# Fitting a helical minibinder to a Sel1 repeat protein

A surface that mixes aromatic rings, aliphatic side chains and charges poses an awkward chemical problem: a binder has to cover the greasy parts without burying a charge that has no partner. The surface here belonged to a Sel1 repeat family protein from Alphaproteobacteria, and the binder had 71 residues. Every structure and outcome below was predicted by computation, and none was tested at the bench.

Target sequence: MRKTLFALLPCLLLALPSAARADYESAVLSYDKGRYDVALRDFRPLSETGHSGAEFMLGAMYFYGRGVTRNDGLAAIWFFKAANQGHPGAQLAFGSMHIRGIGVRQDLITAYTWLSLTMRSAIPTLVHQATLLRDEAAQLMTPQEIEAARAKAADWSATPAGLTRWRR

Starting binder: DERRERIDRRLAEILRDPELRRELIRANRENRGPDFIRRLAEEHGYPGLDEDTIYELRRLLESISFDEWYQ

Computed backbone of the complex, before any changes:
């Protein structure tokens, strides 16, 4: 019988995982209600610990000027941090910014690279949008530039998942 | 997971409606709240969206509204 061990373990595990997920979801609720000062206060510590959803939301806040003065450069930085963790919405946003030269200098090789990574997402709407944007970038690229972008996407996939072995 | 995949498929169906998609993107640009988004979807024939689906729809709109912002 493991009921006593299970009772102790579930209480401890429920408190830790539920609190972390509730913090992000609570921040999103504040954001959705237009309480941007509260949302910013809550997203920042999550982002500092590397929560890619919070990093993406900070990027969006700077991009749209919600709770902060609009700043495309800061938006790009936060989108990059989330994109580098594999957040597909951030990969789409960061790739798009490189097509338009918004917050970053225009760079079609970088755009094509991030949009190719976005197409690995299981989210059909993101794959569709990334395909359209990547095709748009390709129309302005040489075959050599497309090959360079594809090589960068392949190398990104080959990069170790991180320094901690628990993720890999 | 299966929950995420189910929600994503439903959102893709909603966002294939070109009139609703255009209005949802505009609503996101105008910073409309989740109640407005829910009513808009209901008006276009998608009633009964639960909180999880509205939550994910709004997160998806933050990603896909980005490009159309700079037309």
């Amino acid at each position: 019988m493991r009921k006593t061990l299970f009772a102790l373990l579930p209480c401890l595990l429920l408190a830790l995982p539920s609190a972390a997920r509730a913090d992000y979801e609570s921040a999103v609720l504040s954001y959705d209600k237009g309480r941007y000062d509260v949302a910013l206060r809550d997203f920042r510590p999550l982002s500092e610990t590397g929560h890619s959803g919070a990093e993406f939301m900070l990027g969006a806040m700077y991009f749209y000027g919600r709770g902060v003065t609009r700043n495309d450069g800061l938006a790009a930085i936060w989108f990059f941090k989330a994109a580098n963790q594999g957040h597909p919405g951030a990969q789409l946003a960061f790739g798009s910014m490189h097509i338009r030269g918004i917050g970053v200098r225009q760079d079609l090789i970088t755009a094509y690279t991030w949009l190719s990574l976005t197409m690995r997402s299981a989210i059909p709407t993101l794959v569709h949008q990334a395909t359209l944007l990547r095709d748009e970038a390709a129309q302005l690229m040489t075959p050599q530039e497309i090959e360079a972008a594809r090589a960068k996407a392949a190398d990104w996939s080959a990069t170790p998942a991180g320094l901690t072995r628990w993720r890999r | 997971d299966e929950r995420r995949e189910r929600i994503d498929r439903r959102l893709a169906e909603i966002l294939r409606d070109p009139e609703l998609r255009r209005e949802l993107i505009r609503a996101n640009r105008e910073n409309r709240g989740p109640d407005f988004i829910r009513r808009l979807a209901e008006e276009h024939g998608y009633p009964g969206l639960d909180e999880d689906t509205i939550y994910e729809l709004r997160r998806l709109l933050e990603s896909i509204s980005f490009d159309e912002w700079y037309q």

The starting design could not be placed on the target with confidence. Each variant was built on the running best and compared with it, and substitutions were carried forward only when a variant took its place.

## Helix 4 and the target's aromatic face

The predicted effect of R4F/F66D on affinity was detrimental. It put a ring into binder helix 1 and traded one for a carboxylate in helix 4, but with no reliable pose before or after, there were no contacts to explain the loss.

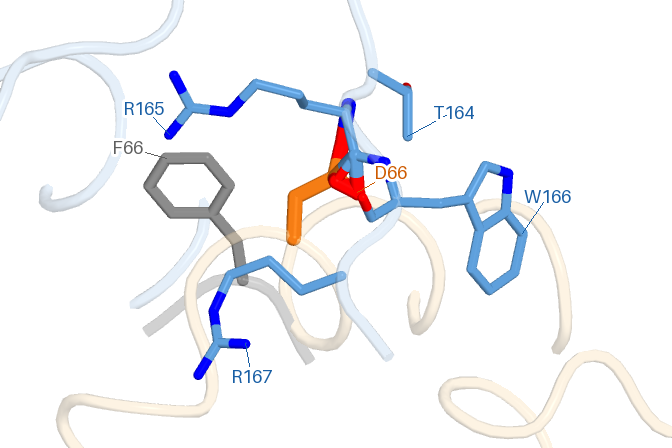
F66D near target T164, R165, W166 and R167, with the old binder laid onto the new pose; in the close-ups, the old side chain is gray, the new one orange and the target's residues blue. In every panel, a dashed line is a polar contact in that particular model; the description keeps to bonds found in a majority of the models.

For the W69R variant, the interface was predicted to bind far better, and it became the running best. A defined pose emerged, in which the arginine on helix 4 lay against target F63, hydrogen-bonded to its backbone and formed a salt bridge with target D72, despite the like charge of target R70 nearby. Arginine probably suited this spot because it could both cover a ring and pair with an acid, whereas tryptophan offered no charge.

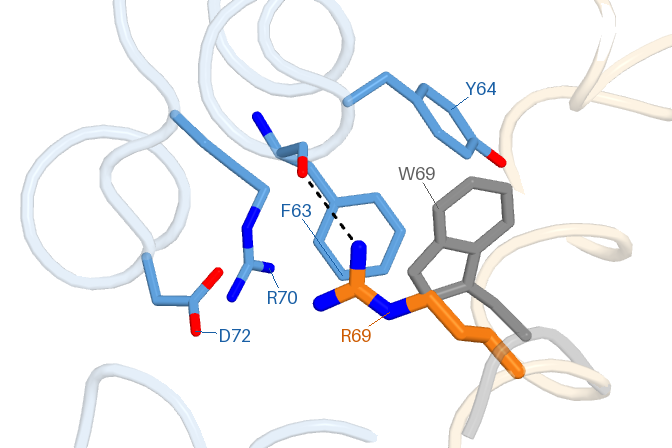
W69R with target F63, Y64, R70 and D72.

After F66L/Y70A, the binder showed a large predicted gain in affinity, and both substitutions were kept. Binder F66 had rested on target F63, A93 and M97; leucine held those contacts, added Y64 and F79, and made a backbone hydrogen bond to Y64. Alanine gave up the tyrosine's packing against target F63 and I102. Shedding bulk may have let helix 4 settle more snugly, though neither substitution could be credited alone.

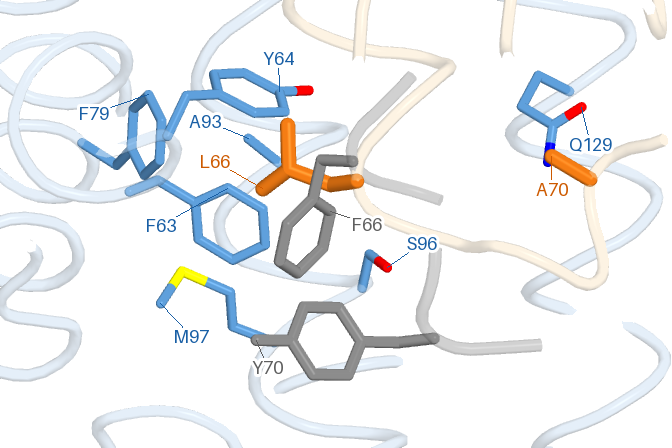
F66L/Y70A with target F63, Y64, F79, A93, S96, M97 and Q129.

Binding by the E62Y/A70L variant was predicted to be severely impaired. Binder E62 had nestled against target Y31, F56 and A60, with hydrogen bonds to Y31 and, through the backbone, Y64, plus a salt bridge to R66. Binder A70 had made no lasting contact. With both enlarged, the pose became uncertain, perhaps through crowding at either site.

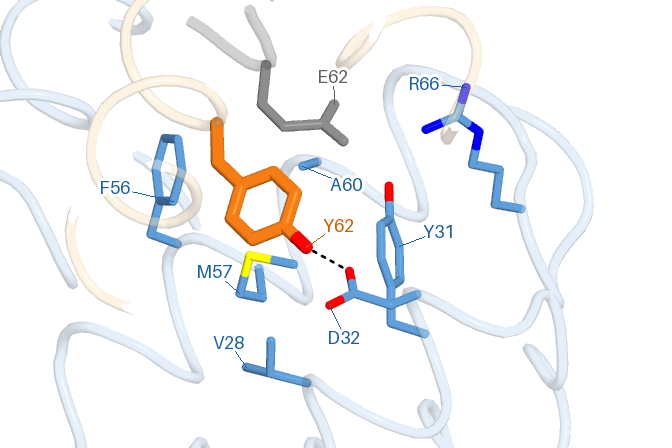
E62Y with target V28, Y31, D32, F56, M57, A60 and R66.

For L61M/D67Q, the predicted strength of binding stayed about the same, and the running best stood. Methionine only grazed target Y64, as leucine had. Glutamine stayed against target L133 but lost the aspartate's salt bridge to target R100, along with its proximity to the like-charged target E136, so the two effects may have cancelled. Elsewhere, binder R69 gained packing and N31 lost a hydrogen bond.

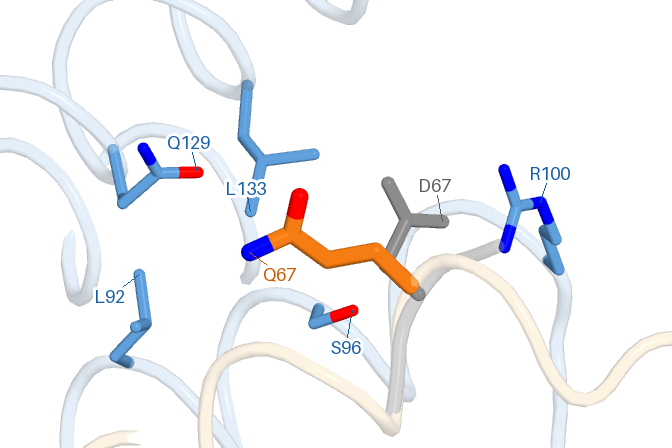
D67Q with target L92, S96, R100, Q129 and L133.

## Helices 1 and 2 and their neighbours on helix 4

The R3E/L11A change increased the binder's predicted affinity and gave a new running best. Both sites lay in helix 1, where position 3 made no persistent target contact and position 11 merely brushed target T125, before and after. Those contacts did not explain the gain. Binder R69 did recover its packing on target F63 and its salt bridge to D72, so the effect may have been indirect.

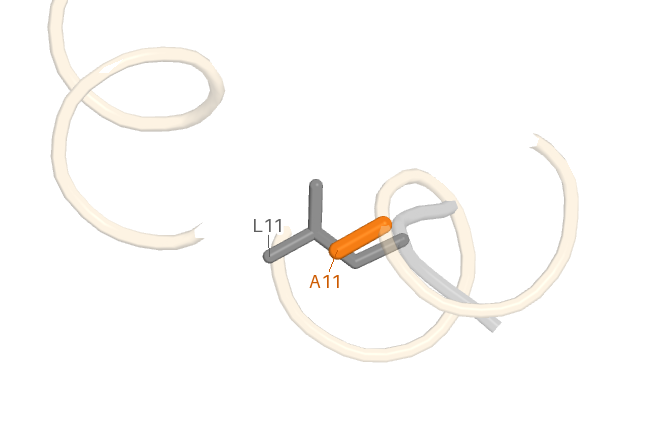
L11A, with no target residue near enough to be drawn.

The expected effect of N28I/L60M on affinity was strongly detrimental. Binder N28, in helix 2, had made a backbone hydrogen bond to target R66, while L60, in helix 4, had leaned on target T125 and L126. The variant had no dependable pose, and the damage could have come from either substitution.

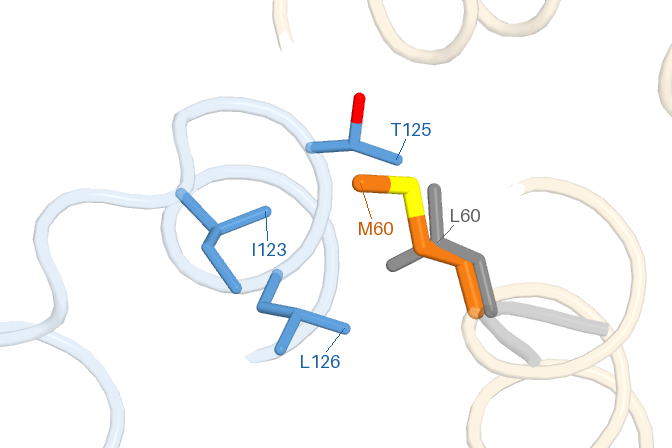
L60M with target I123, T125 and L126.

For A11K/L66M, the interface was predicted to bind far worse. Lysine at 11 still only skimmed target T125. Methionine covered target F63, F79, A93 and M97 as leucine had, but the backbone hydrogen bond to target Y64 disappeared, as did binder S65's packing on that ring. The unbranched chain may have seated the helix differently, although the lysine could also have contributed.

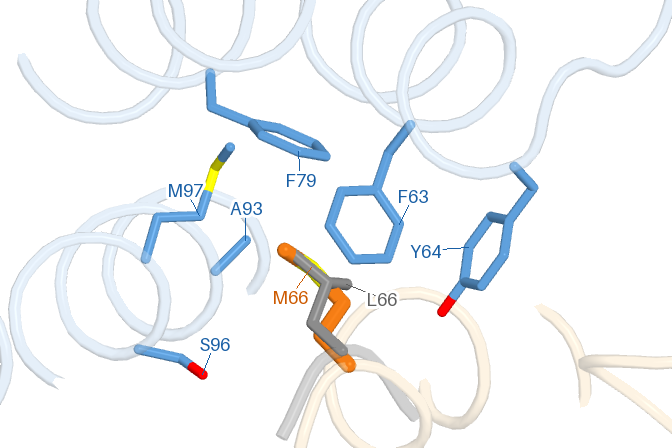
L66M with target F63, Y64, F79, A93, S96 and M97.

After N28R, the binder showed a large predicted loss in affinity. The arginine kept the backbone hydrogen bond to target R66 and gained a salt bridge with target D32, but it also brought a positive charge close to R66. Binder R29 picked up a backbone bond to that residue, while N31 lost its hydrogen bond and packing there, and P34 came away from target D32. The new ion pair apparently could not pay for disturbing this polar network.

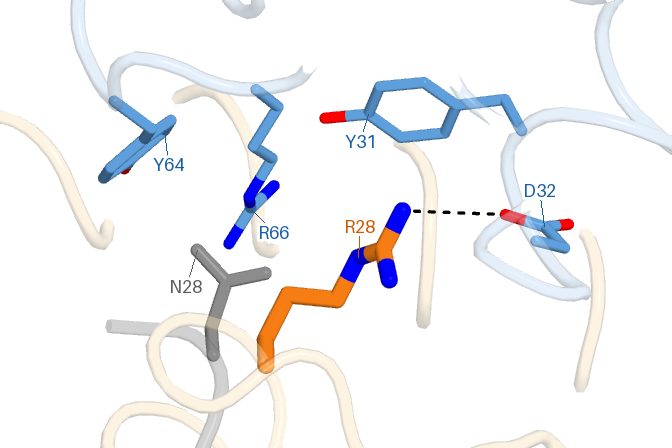
N28R with target Y31, D32, Y64 and R66.

In the prediction for A11V/R59L, binding was impaired. Valine hardly reached target T125, like the alanine before it. On helix 4, leucine preserved the arginine's packing against target M57 but could not replace its salt bridge to D32. That lost pairing was the likelier cause, and a new contact between binder D8 and target P124 did not make up the difference.

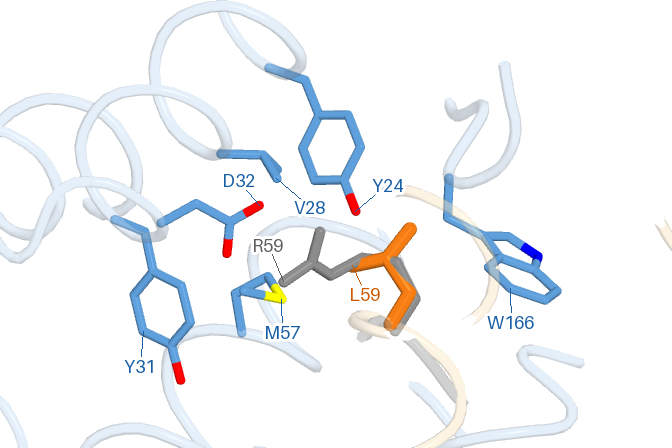
R59L with target Y24, V28, Y31, D32, M57 and W166.

For L15I, the predicted strength of binding shrank. Both isomers rested on target T125, so the contacts gave no explanation. Isoleucine branches closer to the backbone, which may have suited helix 1 or its packing less well.

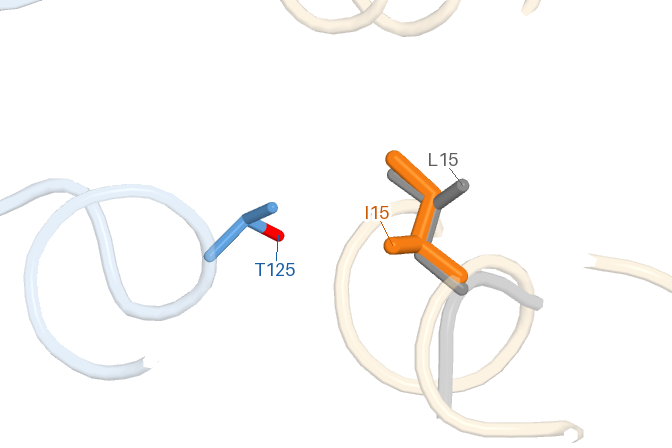
L15I with target T125.

## Along the binding face of helix 4

The E23A/L66F change decreased the binder's predicted affinity. Position 23, in helix 2, stayed clear of the target. The restored phenylalanine met target F63, F79, A93 and M97 and also reached S96, but lacked leucine's backbone hydrogen bond to Y64. As with methionine, keeping the hydrophobic contacts while losing that bond accompanied a poorer result, though again a second substitution was present.

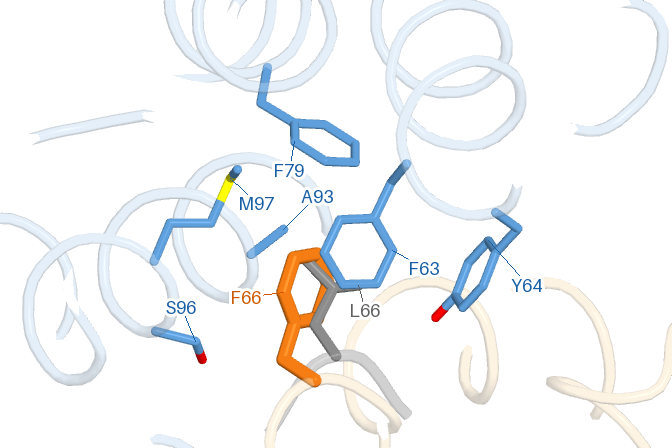
L66F with target F63, Y64, F79, A93, S96 and M97.

The computed effect of L60F/R69Y on affinity was sharply detrimental. Phenylalanine extended binder position 60's reach from target T125 and L126 to I123. Tyrosine still lay against target F63 and R70 but gave up the salt bridge to D72, and binder P34 and R58 both lost their packing on target D32. Losing the charge at 69 was a plausible cause, as was a shift forced by the ring at 60.

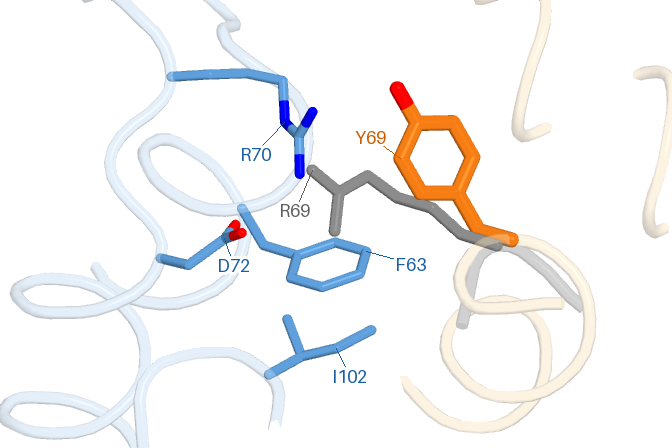
R69Y with target F63, R70, D72 and I102.

For L61W, the interface was predicted to bind far worse. The leucine had made only glancing contact with target Y64, yet tryptophan left the binder without a convincing pose. Since methionine had been tolerated, bulk was the likely trouble, possibly within the binder's own fold.

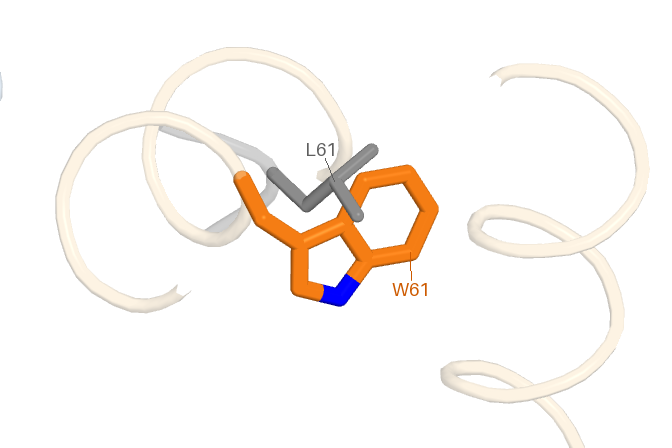
L61W, with no target residue close enough to appear.

After E62M, predicted affinity was roughly level with the running best, which was retained. Methionine lost the hydrogen bond to target Y31 and the salt bridge to R66, but kept the packing on Y31, F56 and A60 and the backbone bond to Y64, and added M57. Binder N28 gained hydrogen bonds, while R58 and S65 lost packing. Hydrophobic contact seemed able to stand in for charge here.

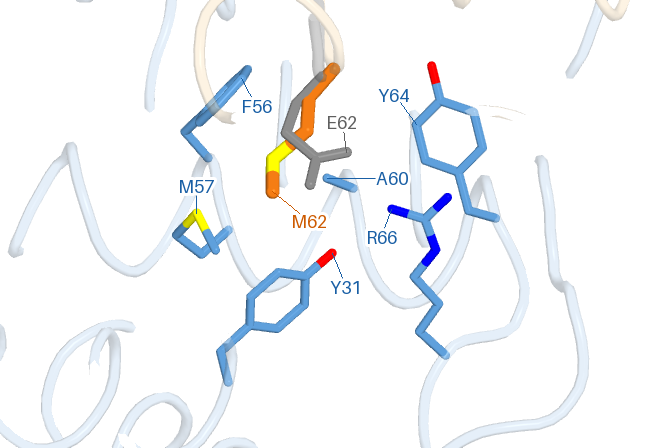
E62M with target Y31, F56, M57, A60, Y64 and R66.

Binding by E62Q/S63T was predicted to be impaired. Glutamine turned the salt bridge with target R66 into a hydrogen bond and lost contact with A60. Binder S63 had sat against target G89 and L92, hydrogen-bonding to the G89 backbone; threonine added packing on target F56 and a bond to the A93 backbone. Binder S65 left target Y64, while N28 gained a hydrogen bond to it. Glutamine may have offered neither glutamate's charge nor methionine's packing, or threonine's extra methyl may have crowded the helix.

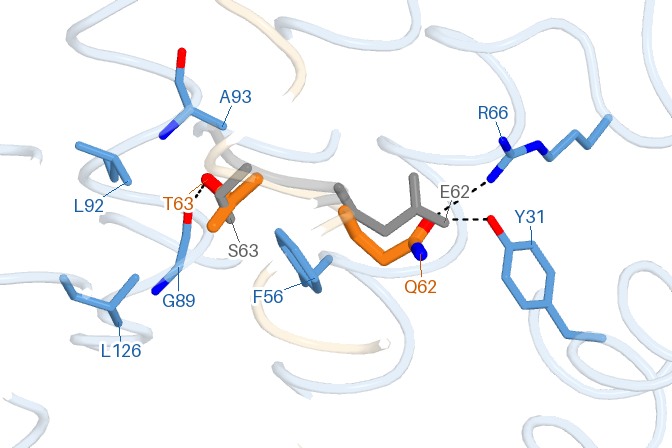
E62Q/S63T with target Y31, F56, R66, G89, L92, A93 and L126.

## Helix 1 beside target T125

For L15D, the predicted strength of binding fell steeply. Leucine had packed against target T125, and with aspartate no trustworthy pose remained. A short, charged side chain that favors helices poorly was probably a bad substitute in a nonpolar contact.

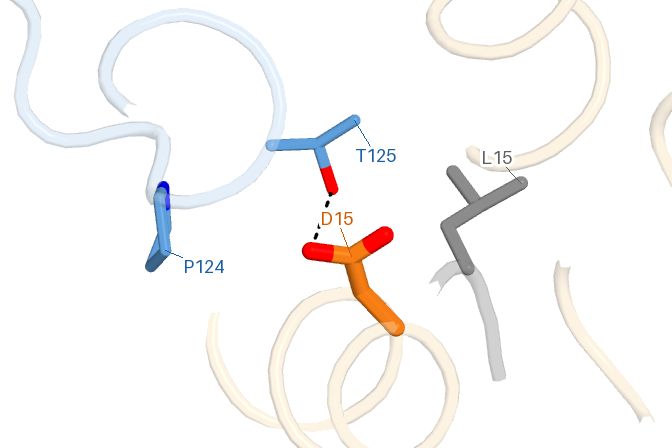
L15D with target P124 and T125.

The L15Q/R69L change greatly decreased the binder's predicted affinity, and the pose was again unresolved. It removed both the leucine against target T125 and the arginine that had covered target F63 and R70 and paired with D72. Given the earlier variants at these positions, either loss might have sufficed.

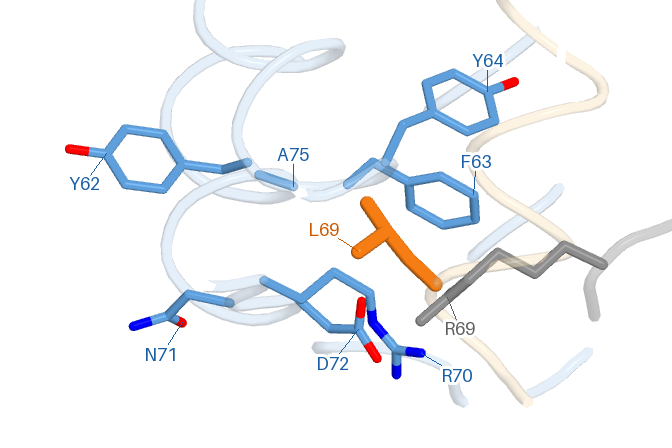
R69L with target Y62, F63, Y64, R70, N71, D72 and A75, the variant laid onto the earlier design's pose.

## What this target wants from a binder

The best design overall carried R3E/L11A/F66L/W69R/Y70A. It was predicted to bind far better than the start, with a confidently modelled interface.

Final binder: DEERERIDRRAAEILRDPELRRELIRANRENRGPDFIRRLAEEHGYPGLDEDTIYELRRLLESISLDERAQ

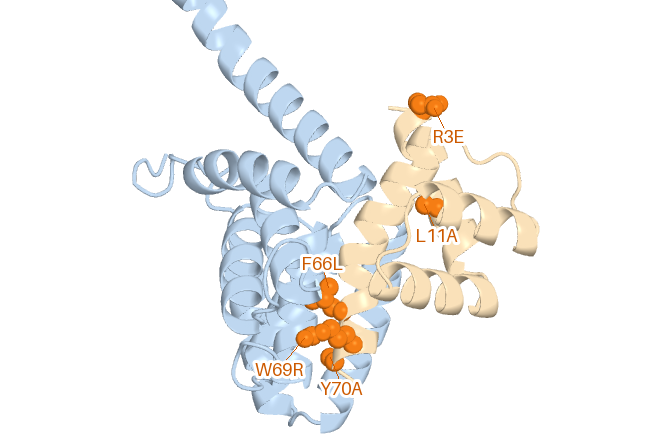
The whole final complex, with the target pale blue, the binder pale orange and the side chains that differ from the start as orange spheres.

The predictions favored an interface carried mainly by binder helix 4. The clearest preference was for arginine at 69, lying on target F63 within reach of D72. Leucine at 66, among target F63, F79, A93 and M97 and with a backbone bond to Y64, featured in the best designs alongside alanine at 70. Position 62 accepted glutamate or methionine against target Y31, F56 and A60. Binder R59 paired with target D32, L60 against T125 and L126, and S63 against G89 also looked worth keeping, though none was changed alone.

Away from that helix, the predictions favored leucine at 15 against target T125 and asparagine at 28 beside target R66, and the best design had glutamate at 3 and alanine at 11. They argued against tryptophan at 61 or 69, isoleucine or polar residues at 15, and arginine at 28, where even a new salt bridge came with much weaker predicted binding.